Biochemist: What surface does this nanobody cover on its target, a MoaD/ThiS family protein from Thermoprotei? Here are the sequences, each numbered sequentially, without antibody numbering.

Target: MVVVKVFGYIADIVGWDEKSVDVKGEAELRELLESIVEQEKLVRIIELIGKGQAKILVNGVEASLSTIMQQGDEVAIIPLPSGG

Starting nanobody: QVQLQESGGGLVQAGGSLRLSCAASGRTDSIYAVGWFRQAPGKEREFVATIRFKADITYYTDSVKGRFTISRDNAKNTVYLQMNSLKPDDTAVYYCAAMLGPGSGSEDEDEYDYWGQGTQVTVSS

Co-folded model of the target and the binder:
């Protein structure tokens, strides 16, 4: 089971704060997010990451959408301050 | 084109089990994912579970998690929904649906291109 947690205003964007999926083969993080996030919302999250307004952690380490997921992984999508 | 046919529905007592099958025919090599949806009388159709074929990524709605298991055979022409610990609230017509390319949002009915005719599941108390 892979657990995906979403924090701050990103939870308002997607409409939930935690979901879980199972994976048996090799799945990229993008494919896993596609299973639980609708198209327009996923596009919005990707844009926030590109602008430095959000990031994704896999097991506490910053990761890209091409990261290969494993059972037991924890994904966190967290907002970043827009600056100081 | 893809044709989907559900089977395995019926009447079962609460606490019982059923296994639904979704048999696919036609151009099945293009199927990316199969999902199960259900519609109770007087309610909107709702998502139950999905399996995405590339890595067998499975995802379930909260009310069935731990009780239902979606799976597919190695030939990739049939998807199963094993339903255990059934409750009267699980009573519905169950539909399988096929997604013919990578789509985003397993719960989004608009991402599924082909739909079966449905099979009735009735759970008595």

Structural biologist: It covers the target's K19–K24 strand edge, the following loop, and the helical stretch from E31 to Q39. The binder's CDR2 runs along the strand, while CDR3 hydrogen-bonds to backbone around the helix end. All structures and outcomes here are computed, not measured.

Biochemist: In the first round, does Y32→H weaken binding?

Structural biologist: No, it is predicted to strengthen it, and H32 is carried into the incumbent, our best design so far. In CDR1, Y32 only grazes target E34 and histidine makes no lasting contact, so the contacts don't explain the gain.

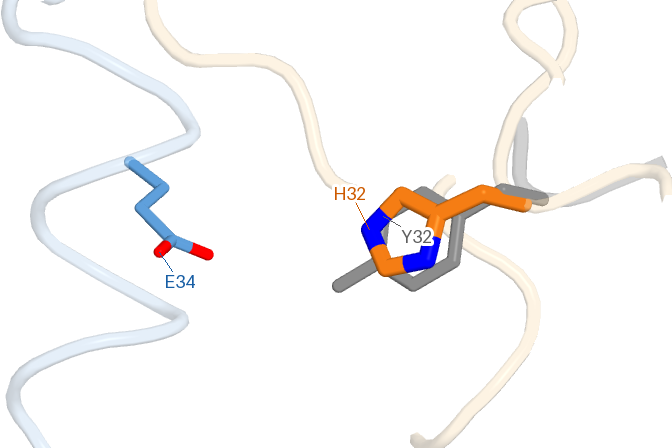
Y32→H near target E34, with old side chains gray, new ones orange and target residues blue. Here and below, any dashes link polar atoms that lie close in one sampled model; only those that persist from model to model count as bonds in the text.

Biochemist: If A55→H/T58→N/G105→I were built, would it beat the incumbent?

Structural biologist: Probably not; it is predicted to fall far short. In CDR2, H55 adds hydrogen bonds to target E26 and E31, and N58 keeps the backbone bond to target D22. But in CDR3, I105 loses glycine's backbone bonds to target E34 and V37, perhaps because a branched side chain cannot sit so close.

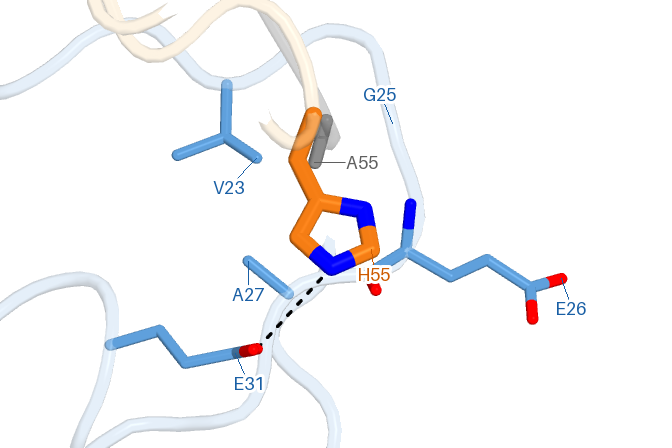
A55→H with target G25, E26, A27 and E31.

Biochemist: Does T58→F outperform the incumbent?

Structural biologist: Yes, in the predictions, so we keep it. Phenylalanine retains the backbone bond to target D22 and adds packing against D22 and K24. Lysine's long hydrocarbon stem suits an aromatic ring, which may outweigh some contacts lost by binder K54 and A55.

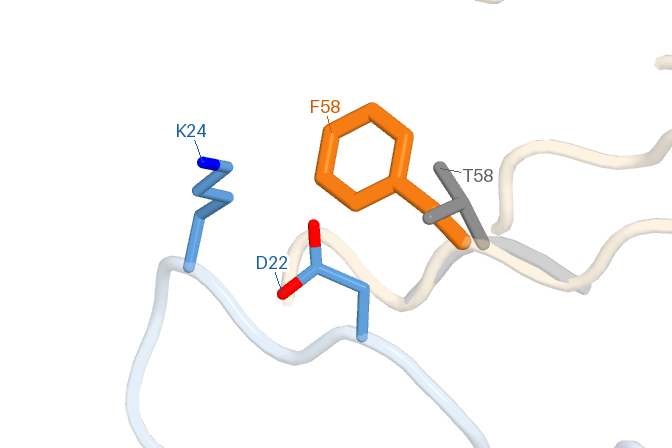
T58→F with target D22 and K24.

Biochemist: Is A55→L/G103→H/E111→A a help, a hindrance or neither?

Structural biologist: A large predicted hindrance. L55 reaches target E31 but loses the backbone bond to G25, and binder F58 comes off target K24. CDR3 positions 103 and 111 hardly touch the target before or after, so I suspect leucine, though it isn't tested alone.

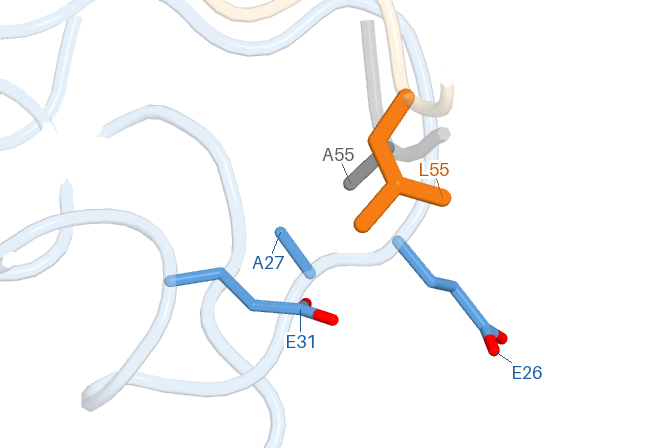
A55→L with target E26, A27 and E31.

Biochemist: What's the verdict on F58→W/S104→T/G105→R?

Structural biologist: Strongly unfavourable for predicted binding, with no reliable pose to inspect. In the incumbent, S104 and G105 hydrogen-bond to the target's backbone at E34 and V37. Arginine may not fit there, but the other mutations could contribute.

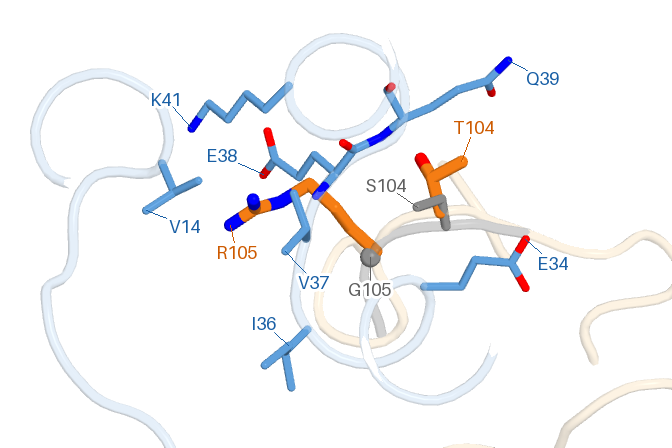
S104→T/G105→R overlaid on the earlier pose, near target E34, V37 and Q39.

Biochemist: Does H32→K/R52→F/F58→H weaken binding?

Structural biologist: No, predicted binding strengthens, making this the incumbent. K32 forms a salt bridge with target E34, where histidine had no stable contact. F52 gives up arginine's bond to that residue's backbone but still rests on target S35. H58 keeps the backbone bond to target D22 and packing on K24. The new charge pair is a plausible cause, though not isolated.

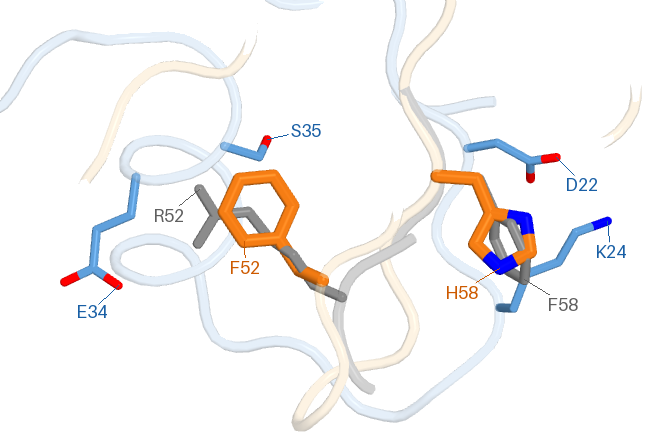
F58→H/R52→F with target D22, K24, E34 and S35.

Biochemist: Would D108→N, once built, beat the incumbent?

Structural biologist: Probably not; they are predicted to be about even, so the incumbent stays. Asparagine in CDR3 still packs against target E38 and removes a pairing of negative charges, which apparently costs little here.

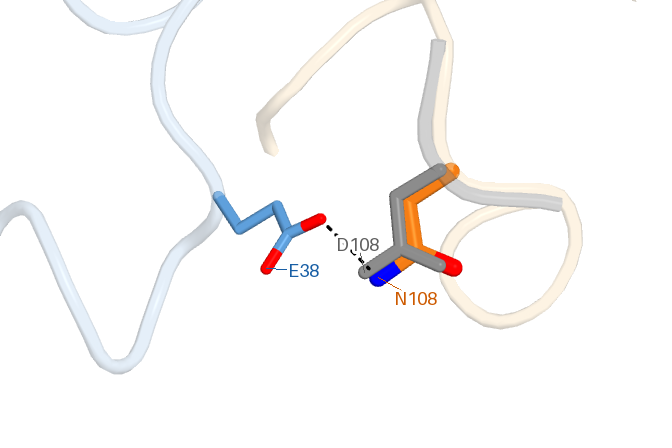
D108→N with target E38.

Biochemist: Does K54→N/A55→L/H58→T outperform the incumbent?

Structural biologist: No, it is predicted to underperform badly, and its placement is uncertain. Asparagine cannot reproduce K54's salt bridge with target E31, leucine may again disturb the bond to target G25, and threonine probably offers target K24 less packing.

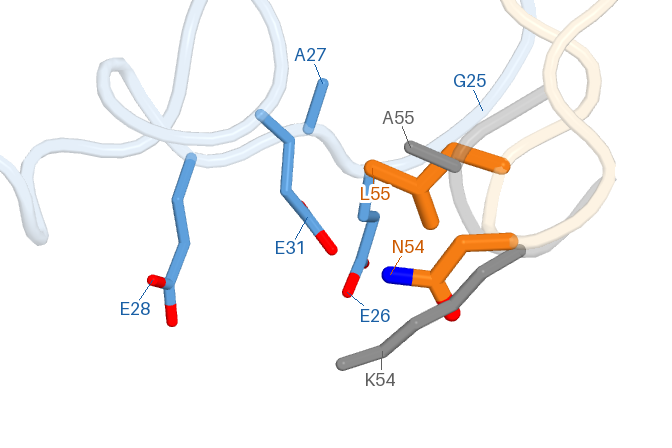
A55→L/K54→N overlaid on the earlier pose, near target G25, A27 and E31.

Biochemist: How about G103→R/S104→K/E107→D: help, hindrance or neither?

Structural biologist: A severe hindrance by prediction, with no trustworthy pose. G103 only brushes target Q39, but lysine lacks the hydroxyl S104 offers the target's backbone, and the shorter D107 may miss the salt bridge to target K19. Positive charge alone seems insufficient near this acidic helix.

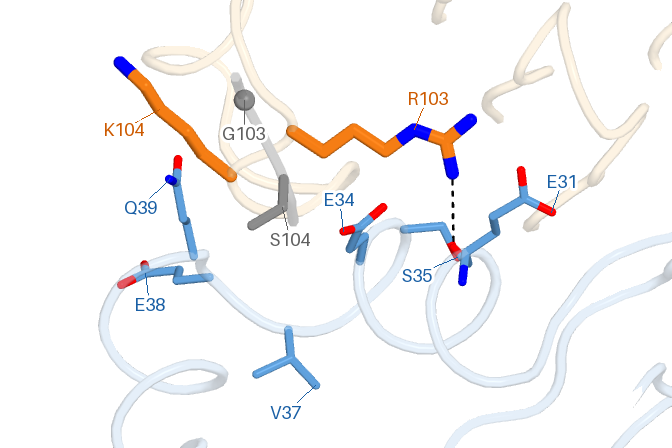
S104→K/G103→R with target E34, V37, E38 and Q39.

Biochemist: And the verdict on H58→D/P102→R/S104→H?

Structural biologist: Unfavourable, with weaker predicted binding. D58 gains a salt bridge to target K24 but sits near the like-charged D22. H104 packs against the target yet loses serine's bonds to the V37 and Q39 backbone, while R102, like proline, just skims Q39. Binder K54 also loses its salt bridge, so several losses may outweigh the gain.

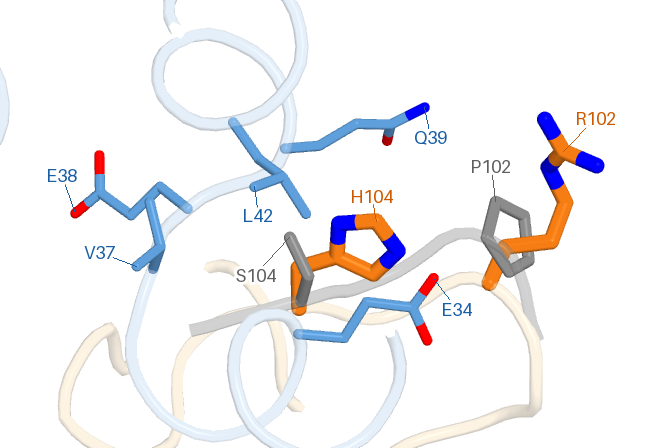
S104→H/P102→R with target E34, V37, E38 and Q39.

Biochemist: Does A33→G/F52→R/H58→T weaken binding?

Structural biologist: Yes, greatly, according to the predictions. R52 regains its bond to the backbone of target E34, but binder K32's salt bridge to E34 disappears, and T58 doesn't pack on target K24. Position 33 has no steady contact either way, though glycine might loosen CDR1.

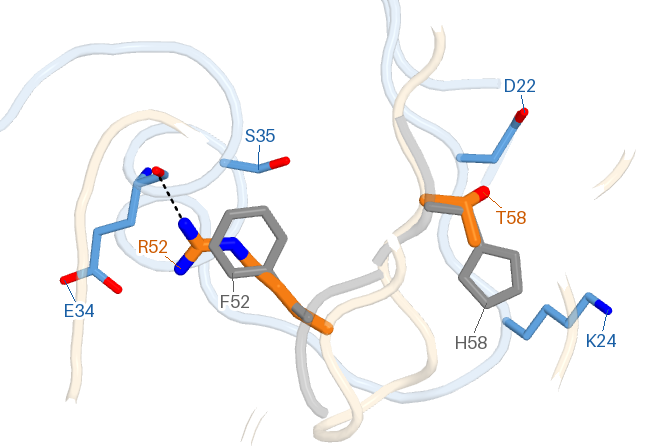
H58→T/F52→R with target D22, K24, E34 and S35.

Biochemist: Suppose Y59→W/G105→N/D108→K were built. Would it beat the incumbent?

Structural biologist: Probably not; it is expected to fall far behind, and no dependable pose emerges. Y59 hydrogen-bonds to target K19 and packs against K19, S20, V21 and I36. Tryptophan is larger and lacks the hydroxyl, and N105 may crowd the helix end, overriding any attraction between K108 and target E38.

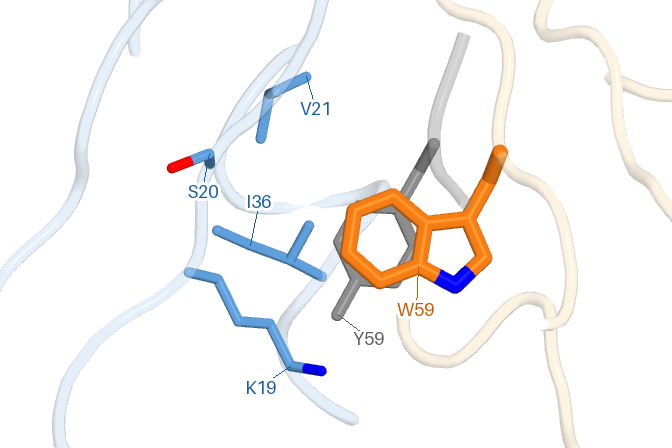
Y59→W with target K19, S20, V21 and I36.

Biochemist: Does H58→R/G103→N/D108→N outperform the incumbent?

Structural biologist: Yes, it is predicted to, and it takes over. R58 keeps histidine's contacts with target D22 and K24, N103 has no persistent contact, and N108 still packs on target E38, now joined by binder E111. D108→N alone was neutral, which points to the other mutations or the combination. Extra positive charge may suit this acidic surface, but the contacts don't settle it.

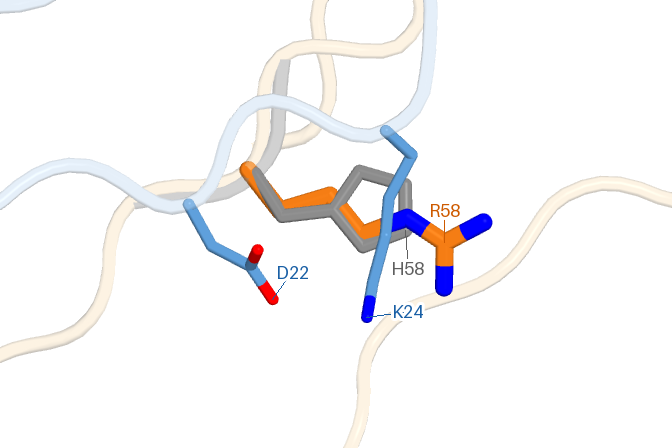
H58→R with target D22 and K24.

Biochemist: Would you call D56→N/G105→A/N108→T a help, a hindrance or neither?

Structural biologist: A major predicted hindrance. N56 preserves the contacts with target K24, and T108 hydrogen-bonds to target E38. However, A105 packs on target V37 while losing the backbone bond to it, and binder K32's salt bridge goes. Even a methyl group may be too much at 105, although the other mutations could share the blame.

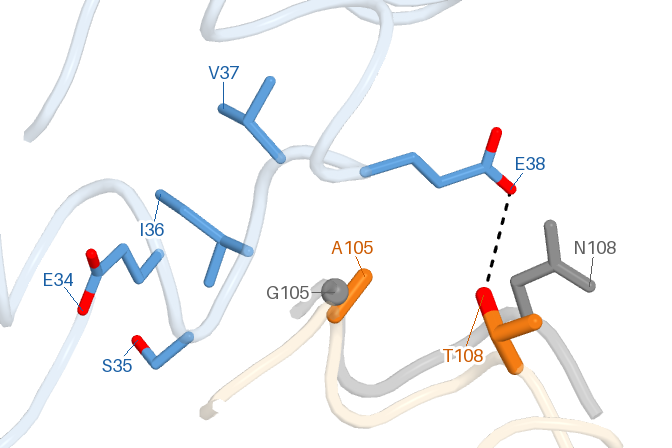
G105→A/N108→T with target E34, V37 and E38.

Biochemist: What's the verdict on F52→Y/K54→G/I57→K?

Structural biologist: Very unfavourable for computed binding, without a credible pose. Y52 adds a hydroxyl near target S35, G54 removes the side chain that pairs with target E31, and K57 puts a charge where isoleucine packs against target V23, A27 and E31. The latter two seem likelier culprits.

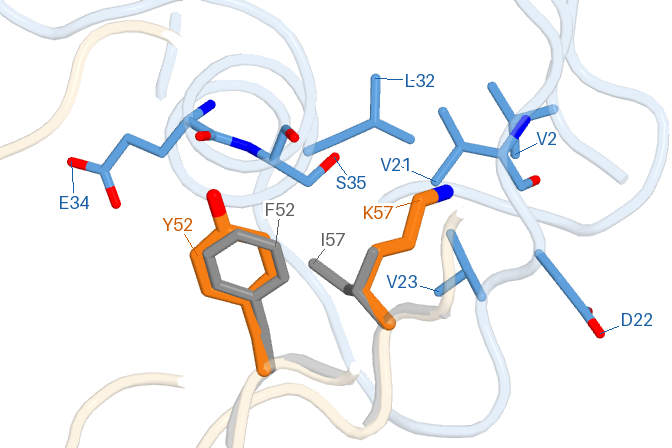
I57→K/F52→Y overlaid on the earlier pose, near target V23, L32 and S35.

Biochemist: Does D56→S weaken binding?

Structural biologist: Yes, the predicted drop is large. Serine keeps both the backbone bond and the packing with target K24, and only binder E111's contact with target E38 disappears, so the contacts explain little. Aspartate might attract the lysine or help shape CDR2.

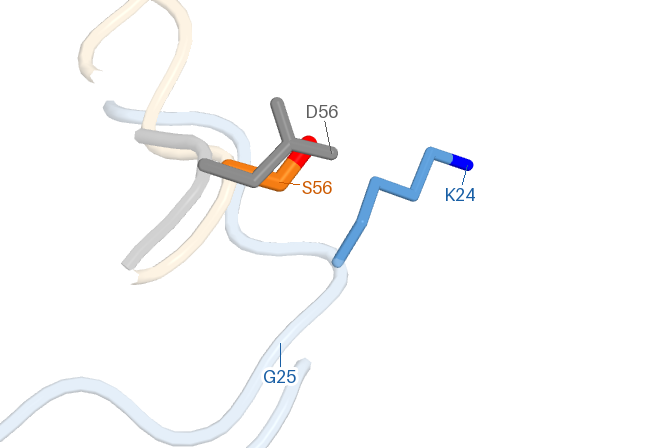
D56→S with target K24 and G25.

Biochemist: If built, would F52→L/A55→P/E107→W beat the incumbent?

Structural biologist: Probably not; predicted binding is far weaker. L52 still touches target S35, but P55, lacking an amide hydrogen, loses the backbone bond to target G25. W107 trades the target K19 salt bridge for packing on I36 and V37. The salt bridges from binder K32 and K54 vanish too, and added hydrophobic contact evidently doesn't compensate.

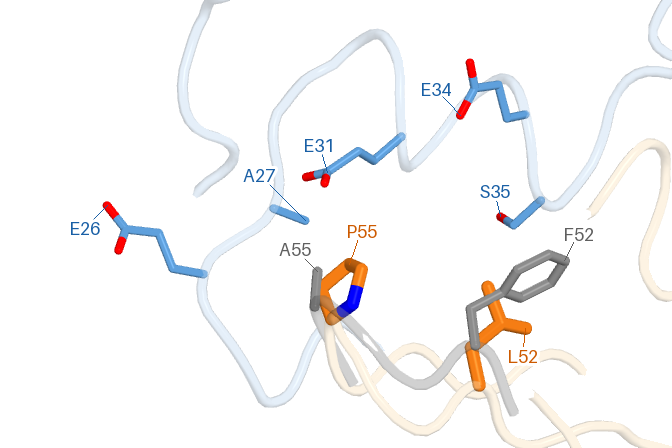
A55→P/F52→L with target A27, E31, E34 and S35.

Biochemist: Which design comes out best overall?

Structural biologist: The one carrying Y32→K/R52→F/T58→R/G103→N/D108→N relative to the start. It is predicted to bind far better than the starting nanobody, with a confidently modelled interface.

Final nanobody: QVQLQESGGGLVQAGGSLRLSCAASGRTDSIKAVGWFRQAPGKEREFVATIFFKADIRYYTDSVKGRFTISRDNAKNTVYLQMNSLKPDDTAVYYCAAMLGPNSGSENEDEYDYWGQGTQVTVSS

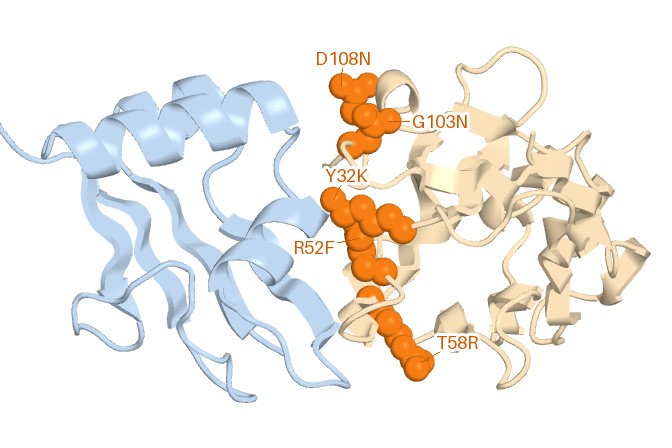
The final complex, target pale blue and binder pale orange, with side chains that differ from the start as orange spheres.

Biochemist: So what does this target want from a binder?

Structural biologist: The predictions favour close backbone pairing flanked by matched charges. In CDR2, binder positions 55, 56 and 58 bond to the backbone of target G25, K24 and D22. That stretch does best with a small A55, aspartate at 56, and a ring or arginine at 58 lying against target K24. Binder F52, I57 and Y59 supply hydrophobic and aromatic packing.

In CDR3, the small S104, G105 and S106 grip the target's backbone around the helix end. Binder K32, K54 and E107 pair with target E34, E31 and K19, respectively, while 108 accepts aspartate or asparagine.

The predictions argue against serine at 56, larger residues at 55, 104 or 105, and giving up those salt bridges. Only the serine is tested alone, so the other warnings are inferences from combined mutations.